The target was a viral HIRAN domain-containing protein. Its binding site combined a short stretch of strand, loop and helix near the amino terminus with several neighbouring loops. The binder was a nanobody, numbered here sequentially along its chain. No assay was performed, and all structures and effects on binding were computed.

Target sequence: MRVETAIAGASFRKHGVEIVSTLPVGQRFRLEMEPSNPHDRNAVKVLVDEYIYGRSKPQTYHLGYIPRKWSGTVTAALKNNKLHTWAVKRDNHWGTLVVSWVDATADPL

Starting nanobody: QVQLQESGGGLVQAGGSLRLSCAASGSISDKYDITWYRQAPGKQREWVATMIYDGKAFYASSVEGRFTLSRDNAKNTVYLQMNSLKPEDTAVYYCNLFTELDSYWGQGTQVTVSS

Folding the sequences together gives this model.
Amino acid sequence: MRVETAIAGASFRKHGVEIVSTLPVGQRFRLEMEPSNPHDRNAVKVLVDEYIYGRSKPQTYHLGYIPRKWSGTVTAALKNNKLHTWAVKRDNHWGTLVVSWVDATADPL
Amino acid sequence: QVQLQESGGGLVQAGGSLRLSCAASGSISDKYDITWYRQAPGKQREWVATMIYDGKAFYASSVEGRFTLSRDNAKNTVYLQMNSLKPEDTAVYYCNLFTELDSYWGQGTQVTVSS
């Protein structure tokens, strides 16, 4: 199962447009559910971690959200099998990404 | 809910100009970005240009200097002025509207540039 979508809200975040536009194709994004979001109980944050040499913790950037059109689907995928739900950058310039997961109805081999 | 309608596509000779429109209707946020993508037959979808809600515009290197974004807030319409068109600009052009939590797509408009 997969969804191709853009990151919503990058322009609403400090450096969001700059970071999204410079990340390479194939960059892995971390997805984090945000059930406390006042506008979408299924909100999913799109994050990227920058690992800095000599530091034990990465610098994490909140780039935006999975759009609400897909947030329920992606939240369900994350709740069903987080280890088999992944997101990668599709294009060179904007935050088009592919979210892929193992479908609970089609599993498991 | 937001509906998007692209218009202004057509057939044009190389070196010519077209202006595409992306008109938004429905319950529209005050803060939205408009992005243009294009897709030629047999090719992956390609980013063309983005205008963010504060009016700043960004362009792909392949169109910079030839394409210009503008916005008419009274009509909730963003325009893509395409000058000095080349045959490689031939594609279906799609507009996308992004808010903080939502993304909407238009149906696309065909641009064909003949040599």

In the starting model, the binder's CDR3 loop ran past target Ala6 and Gly9 to Arg68. CDR1 and CDR2 met target Ser11, Phe12 and Val17, while binder Trp47 and Thr50 rested against target Trp94. This design served as the initial lead.

The first variant changed threonine 50 to proline, phenylalanine 58 to leucine, leucine 101 to asparagine and aspartate 102 to asparagine. Its predicted effect on binding was unfavorable, and no reliable pose emerged. Proline lacks the hydroxyl available for bonding to target Trp94, and asparagine cannot reproduce the salt bridge from binder Asp102 to target Arg68. Either loss may have contributed.

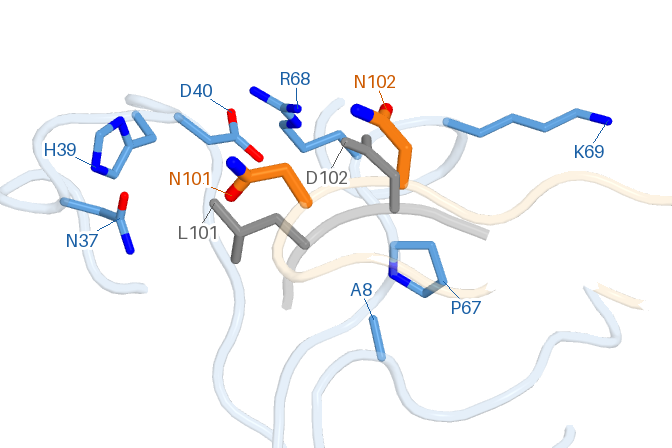
Leucine 101 and aspartate 102 to asparagine, overlaid on the earlier pose near target His39 and Arg68, with old side chains gray, new ones orange and target residues blue. Here and below, any dashes link polar atoms that lie close in one sampled model; the text counts only contacts that most of the models share.

Introduced together, lysine 31 to methionine, threonine 99 to tyrosine, leucine 101 to phenylalanine and aspartate 102 to tryptophan impaired predicted binding. The complex could not be modelled confidently. Binder Lys31 had lain against target Phe12, and Thr99 and Leu101 had formed backbone hydrogen bonds with target Gly9 and Arg68. Aromatic rings may have crowded this close approach.

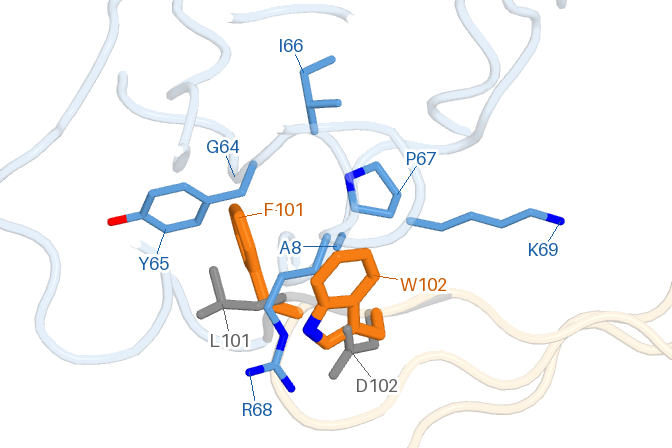
Leucine 101 to phenylalanine and aspartate 102 to tryptophan, overlaid on the earlier pose near target Tyr65 and Arg68.

With aspartate 33 to glycine, isoleucine 52 to leucine, leucine 101 to tyrosine and aspartate 102 to tyrosine, the modelled complex weakened. Its geometry was uncertain, but the substitutions removed both the CDR1 side chain that hydrogen-bonded to target Ser11 and the charge facing target Arg68.

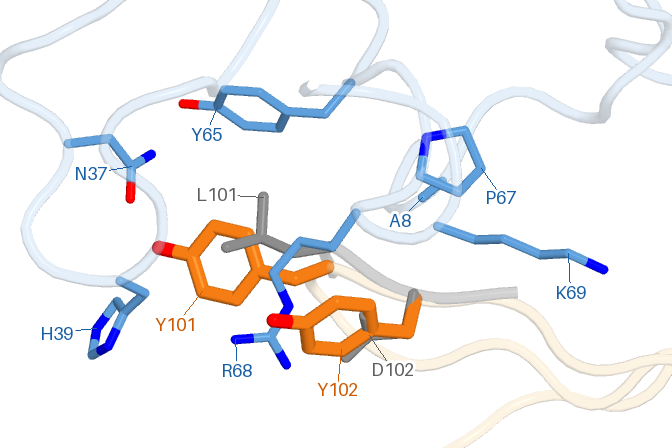
Leucine 101 and aspartate 102 to tyrosine, overlaid on the earlier pose near target His39 and Arg68.

When leucine 101 to valine was tried alone, predicted binding suffered and the pose became unreliable. The leucine had nestled against target His39, Tyr65 and Arg68. Valine is also hydrophobic, but shorter and branched nearer the backbone, suggesting that shape mattered here.

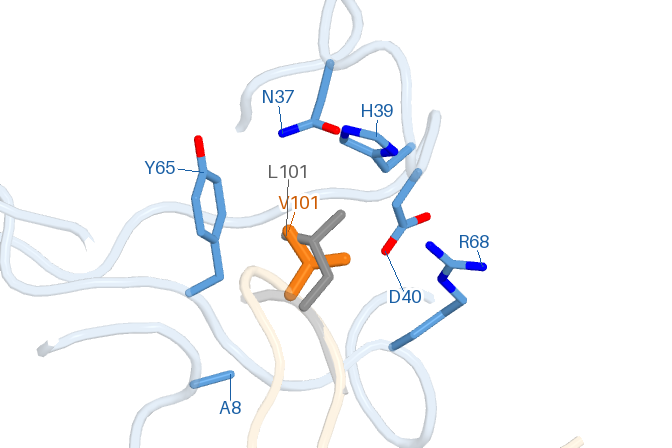
Leucine 101 to valine beside target His39, Tyr65 and Arg68.

A variant combining threonine 50 to valine, tyrosine 53 to phenylalanine, threonine 99 to glutamine and aspartate 102 to glutamate was predicted to reduce affinity. It kept the acid facing target Arg68 but removed hydroxyls near target Trp94 and Ser11. Without a dependable pose, the cause remained unresolved.

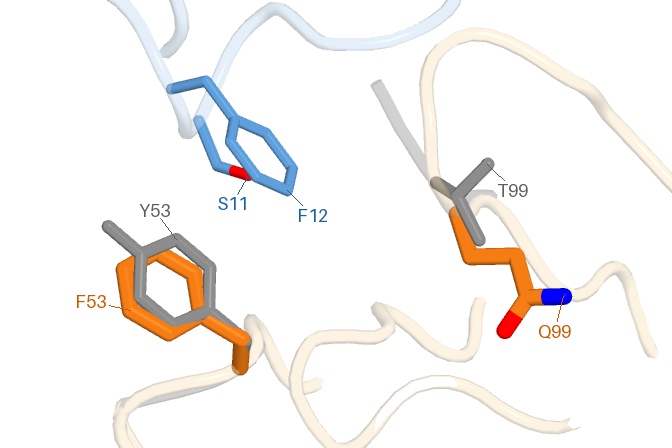
Tyrosine 53 to phenylalanine and threonine 99 to glutamine, overlaid on the earlier pose near target Ser11 and Phe12.

For alanine 57 to lysine, the computed effect was essentially null. Neither residue at this CDR2 position made a persistent contact with the target, and the substitution was not retained.

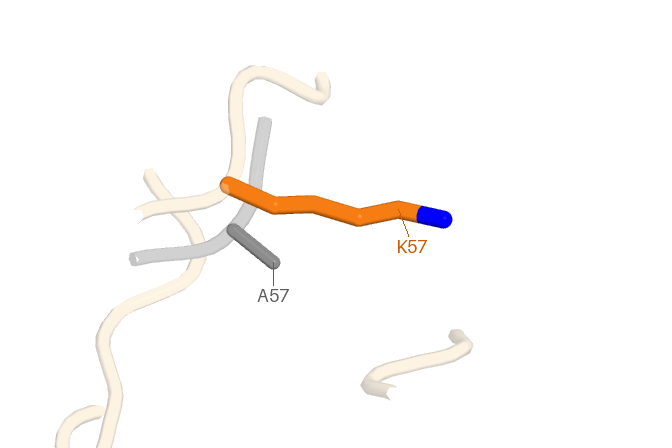
Alanine 57 to lysine, with no target residue close enough to be drawn.

Changing glutamate 100 to tryptophan impaired predicted binding and left the nanobody without a clear placement. The glutamate had packed against target Phe12 and formed a salt bridge with Arg13. Lost charge, excess bulk or both could have been responsible.

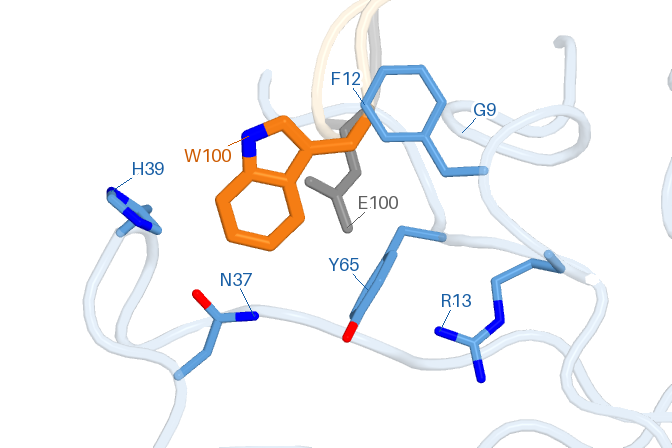
Glutamate 100 to tryptophan beside target Gly9, Phe12 and Arg13.

Owing to aspartate 33 to glutamate, tyrosine 53 to valine, phenylalanine 98 to aspartate and aspartate 102 to glutamate, the modelled complex weakened. No convincing pose was found. Binder Phe98 had covered target Ala6, and burying a carboxylate against this nonpolar surface would plausibly be costly, although that substitution was not isolated.

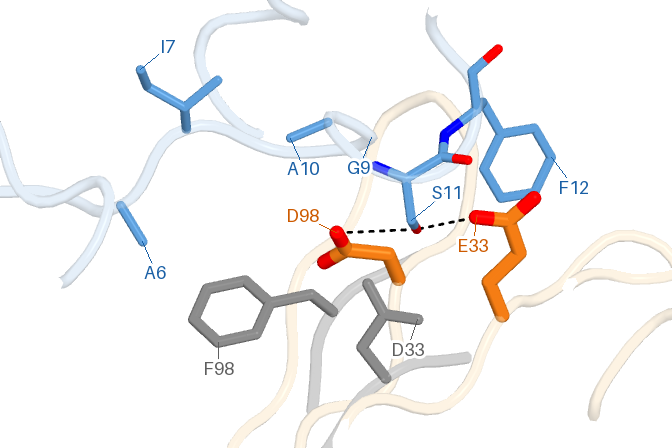
Phenylalanine 98 to aspartate and aspartate 33 to glutamate near target Ala6 and Ser11.

With leucine 101 to arginine, predicted binding suffered, and the orientation was undetermined. A long cation would have occupied the leucine's place beside target Arg68. Together with the valine result, this suggested a need for a closely fitting nonpolar side chain.

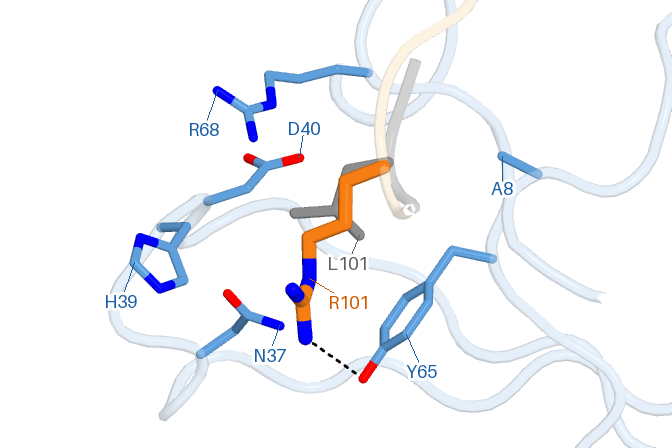
Leucine 101 to arginine beside target His39, Tyr65 and Arg68.

The combination of tyrosine 53 to arginine, phenylalanine 58 to leucine, threonine 99 to asparagine and leucine 101 to valine was classed as lowering predicted affinity. It gave no trustworthy pose and replaced CDR2 rings that had touched target Ser11 and Val17. Since the valine had been unfavorable alone, little could be inferred about the rest.

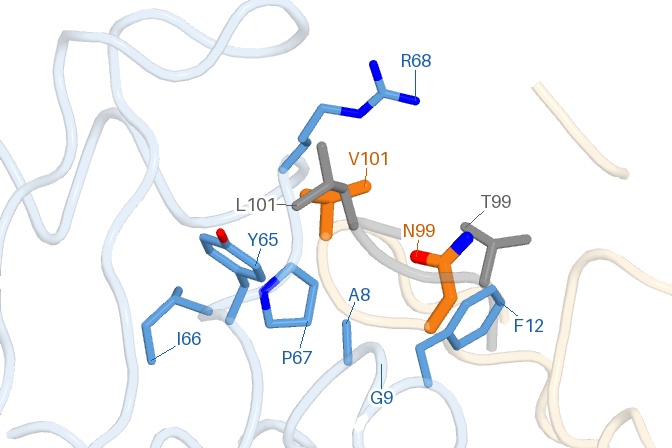
Leucine 101 to valine and threonine 99 to asparagine, overlaid on the earlier pose near target Gly9 and Arg68.

For isoleucine 28 to valine, isoleucine 52 to leucine, phenylalanine 58 to tyrosine and phenylalanine 98 to leucine, the predicted effect was strongly favorable. Binder Leu98 reached target Ile7 as well as Ala6. Position 52 shifted from target Ser11 to Val17, while Tyr58 left Val17 and grazed Trp94. Val28, like its predecessor, made no lasting contact, and binder Tyr37 lost its hydrogen bond to target Thr96. Better nonpolar packing may have outweighed that loss, though no single substitution could be credited. This variant became the current lead.

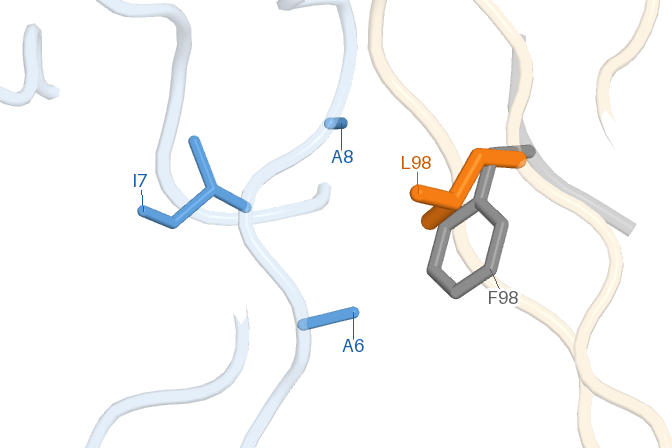
Phenylalanine 98 to leucine beside target Ala6, Ile7 and Ala8.

In this lead, tyrosine 58 to arginine, leucine 98 to phenylalanine, glutamate 100 to glutamine and leucine 101 to glutamate severely impaired predicted binding. The pose was no longer well defined. Restoring the ring beside target Ala6 and Ile7, and charging the position packed against His39 and Tyr65, were both possible causes.

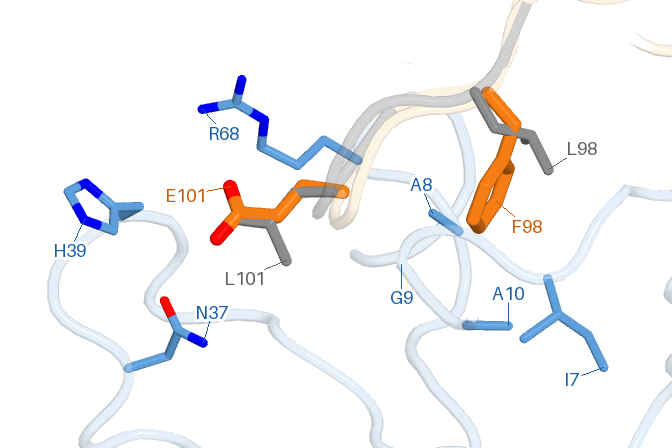
Leucine 101 to glutamate and leucine 98 to phenylalanine, overlaid on the earlier pose near target Ile7, His39 and Arg68.

Following aspartate 33 to arginine, leucine 52 to phenylalanine, tyrosine 58 to histidine and leucine 98 to glutamate, the modelled complex weakened greatly. No credible arrangement was obtained. The charge facing target Ser11 was reversed, and an acid again replaced the nonpolar residue over target Ala6, probably a poor match.

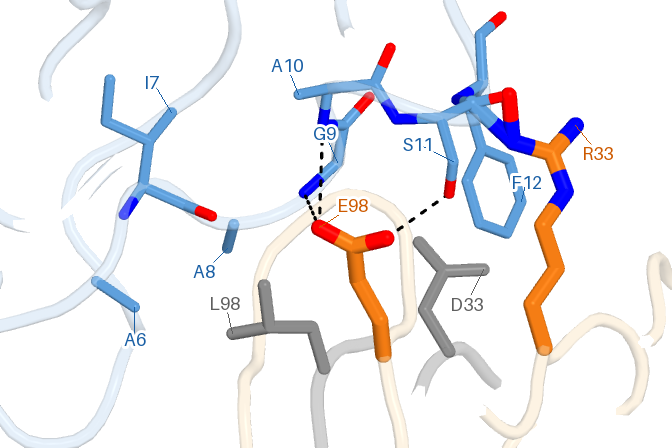
Leucine 98 to glutamate and aspartate 33 to arginine near target Ala6, Ile7 and Ser11.

With threonine 99 to alanine, leucine 101 to isoleucine, aspartate 102 to tyrosine and serine 103 to glycine, predicted binding suffered heavily. The pose was uncertain, but the side chains meeting target Arg68 and Pro67 had been replaced. Isoleucine also shares valine's early branching, which may have hindered its fit.

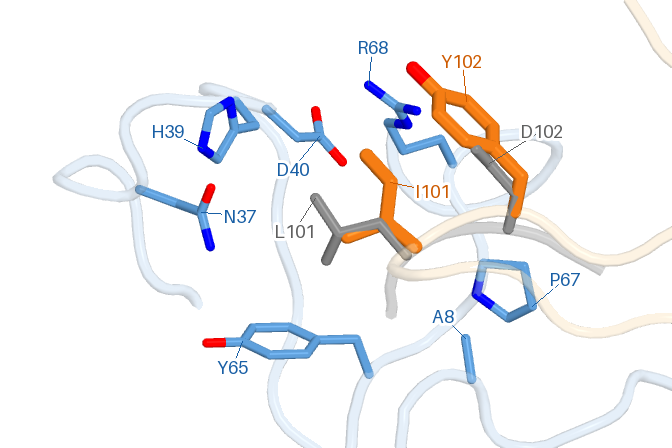
Leucine 101 to isoleucine and aspartate 102 to tyrosine, overlaid on the earlier pose near target His39 and Arg68.

Glutamate 100 to histidine was approximately neutral for predicted affinity and was not carried forward. Histidine preserved the backbone hydrogen bond to target Gly9 and the packing against Phe12. The current lead showed no salt bridge from this position, so the charge appeared dispensable here, and tryptophan's earlier effect may have reflected its size.

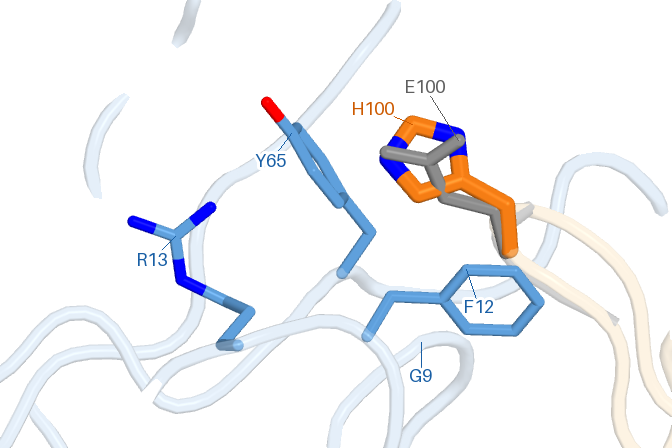
Glutamate 100 to histidine beside target Gly9, Phe12 and Arg13.

The computed effect of threonine 35 to asparagine, tyrosine 58 to glycine, aspartate 102 to glutamate and serine 103 to glycine was strongly unfavorable. Binder Glu102 kept the salt bridge and packed against target Arg68, but positions 35 and 58 lost their light contact with Trp94, and Gly103 only brushed Pro67. Binder Leu98 and Leu101 also lost packing against target Ile7 and Arg68, respectively. The salt bridge apparently could not offset this general loosening.

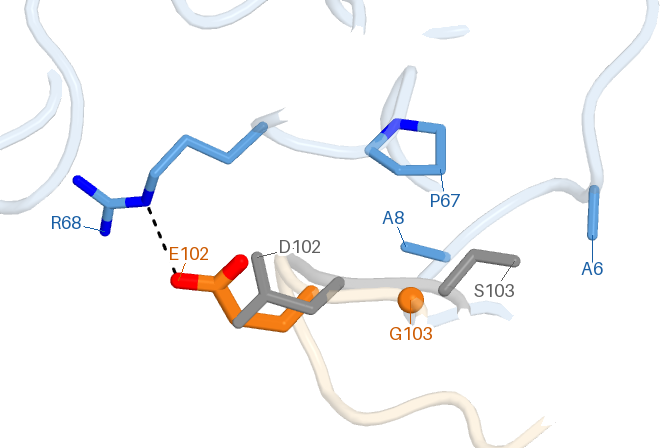
Aspartate 102 to glutamate and serine 103 to glycine near target Pro67 and Arg68.

Introduced alone, leucine 98 to valine improved predicted binding and was retained. The valine packed against target Ala8 instead of Ala6 and Ile7. Elsewhere, binder Thr35 gained packing and a hydrogen bond with target Trp94, and Thr50 regained its hydrogen bond to that residue. The smaller side chain may have let the surfaces settle closer together.

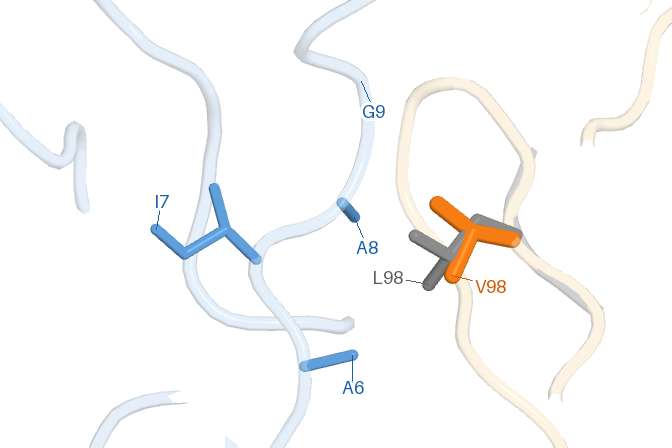
Leucine 98 to valine beside target Ala6, Ile7 and Ala8.

The best design therefore carried isoleucine 28 to valine, isoleucine 52 to leucine, phenylalanine 58 to tyrosine and phenylalanine 98 to valine. It was predicted to bind far better than the starting nanobody, although its interface was modelled with only moderate confidence.

Final nanobody: QVQLQESGGGLVQAGGSLRLSCAASGSVSDKYDITWYRQAPGKQREWVATMLYDGKAYYASSVEGRFTLSRDNAKNTVYLQMNSLKPEDTAVYYCNLVTELDSYWGQGTQVTVSS

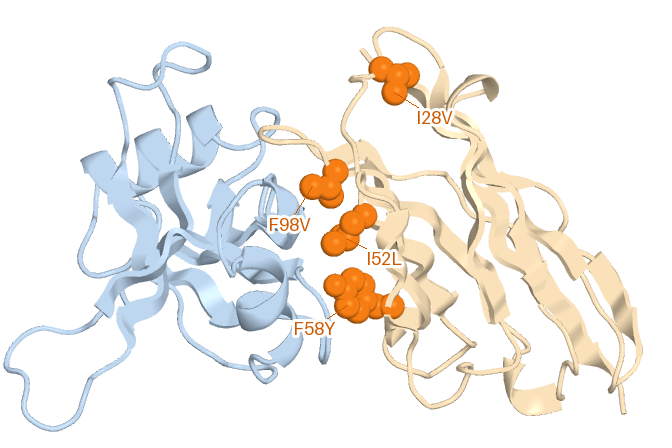
The final complex, with the target pale blue, the binder pale orange and side chains that differ from the start as orange spheres.

Overall, the predictions favored a CDR3 whose backbone bonded to target Gly9 and Arg68, with a compact nonpolar residue at binder position 98, leucine at 101, and glutamate or histidine at 100 against target Phe12. The best model also placed Asp102 against target Arg68 and Asp33 against Ser11, Leu52 against Val17, and Thr35, Trp47, Thr50 and Tyr58 around target Trp94, although none of these was varied alone. The predictions argued against valine or arginine at 101 and tryptophan at 100. Less certainly, since they arose only in combinations, they disfavored acids at 98, loss of the charge at 102, and glycine at 58 or 103.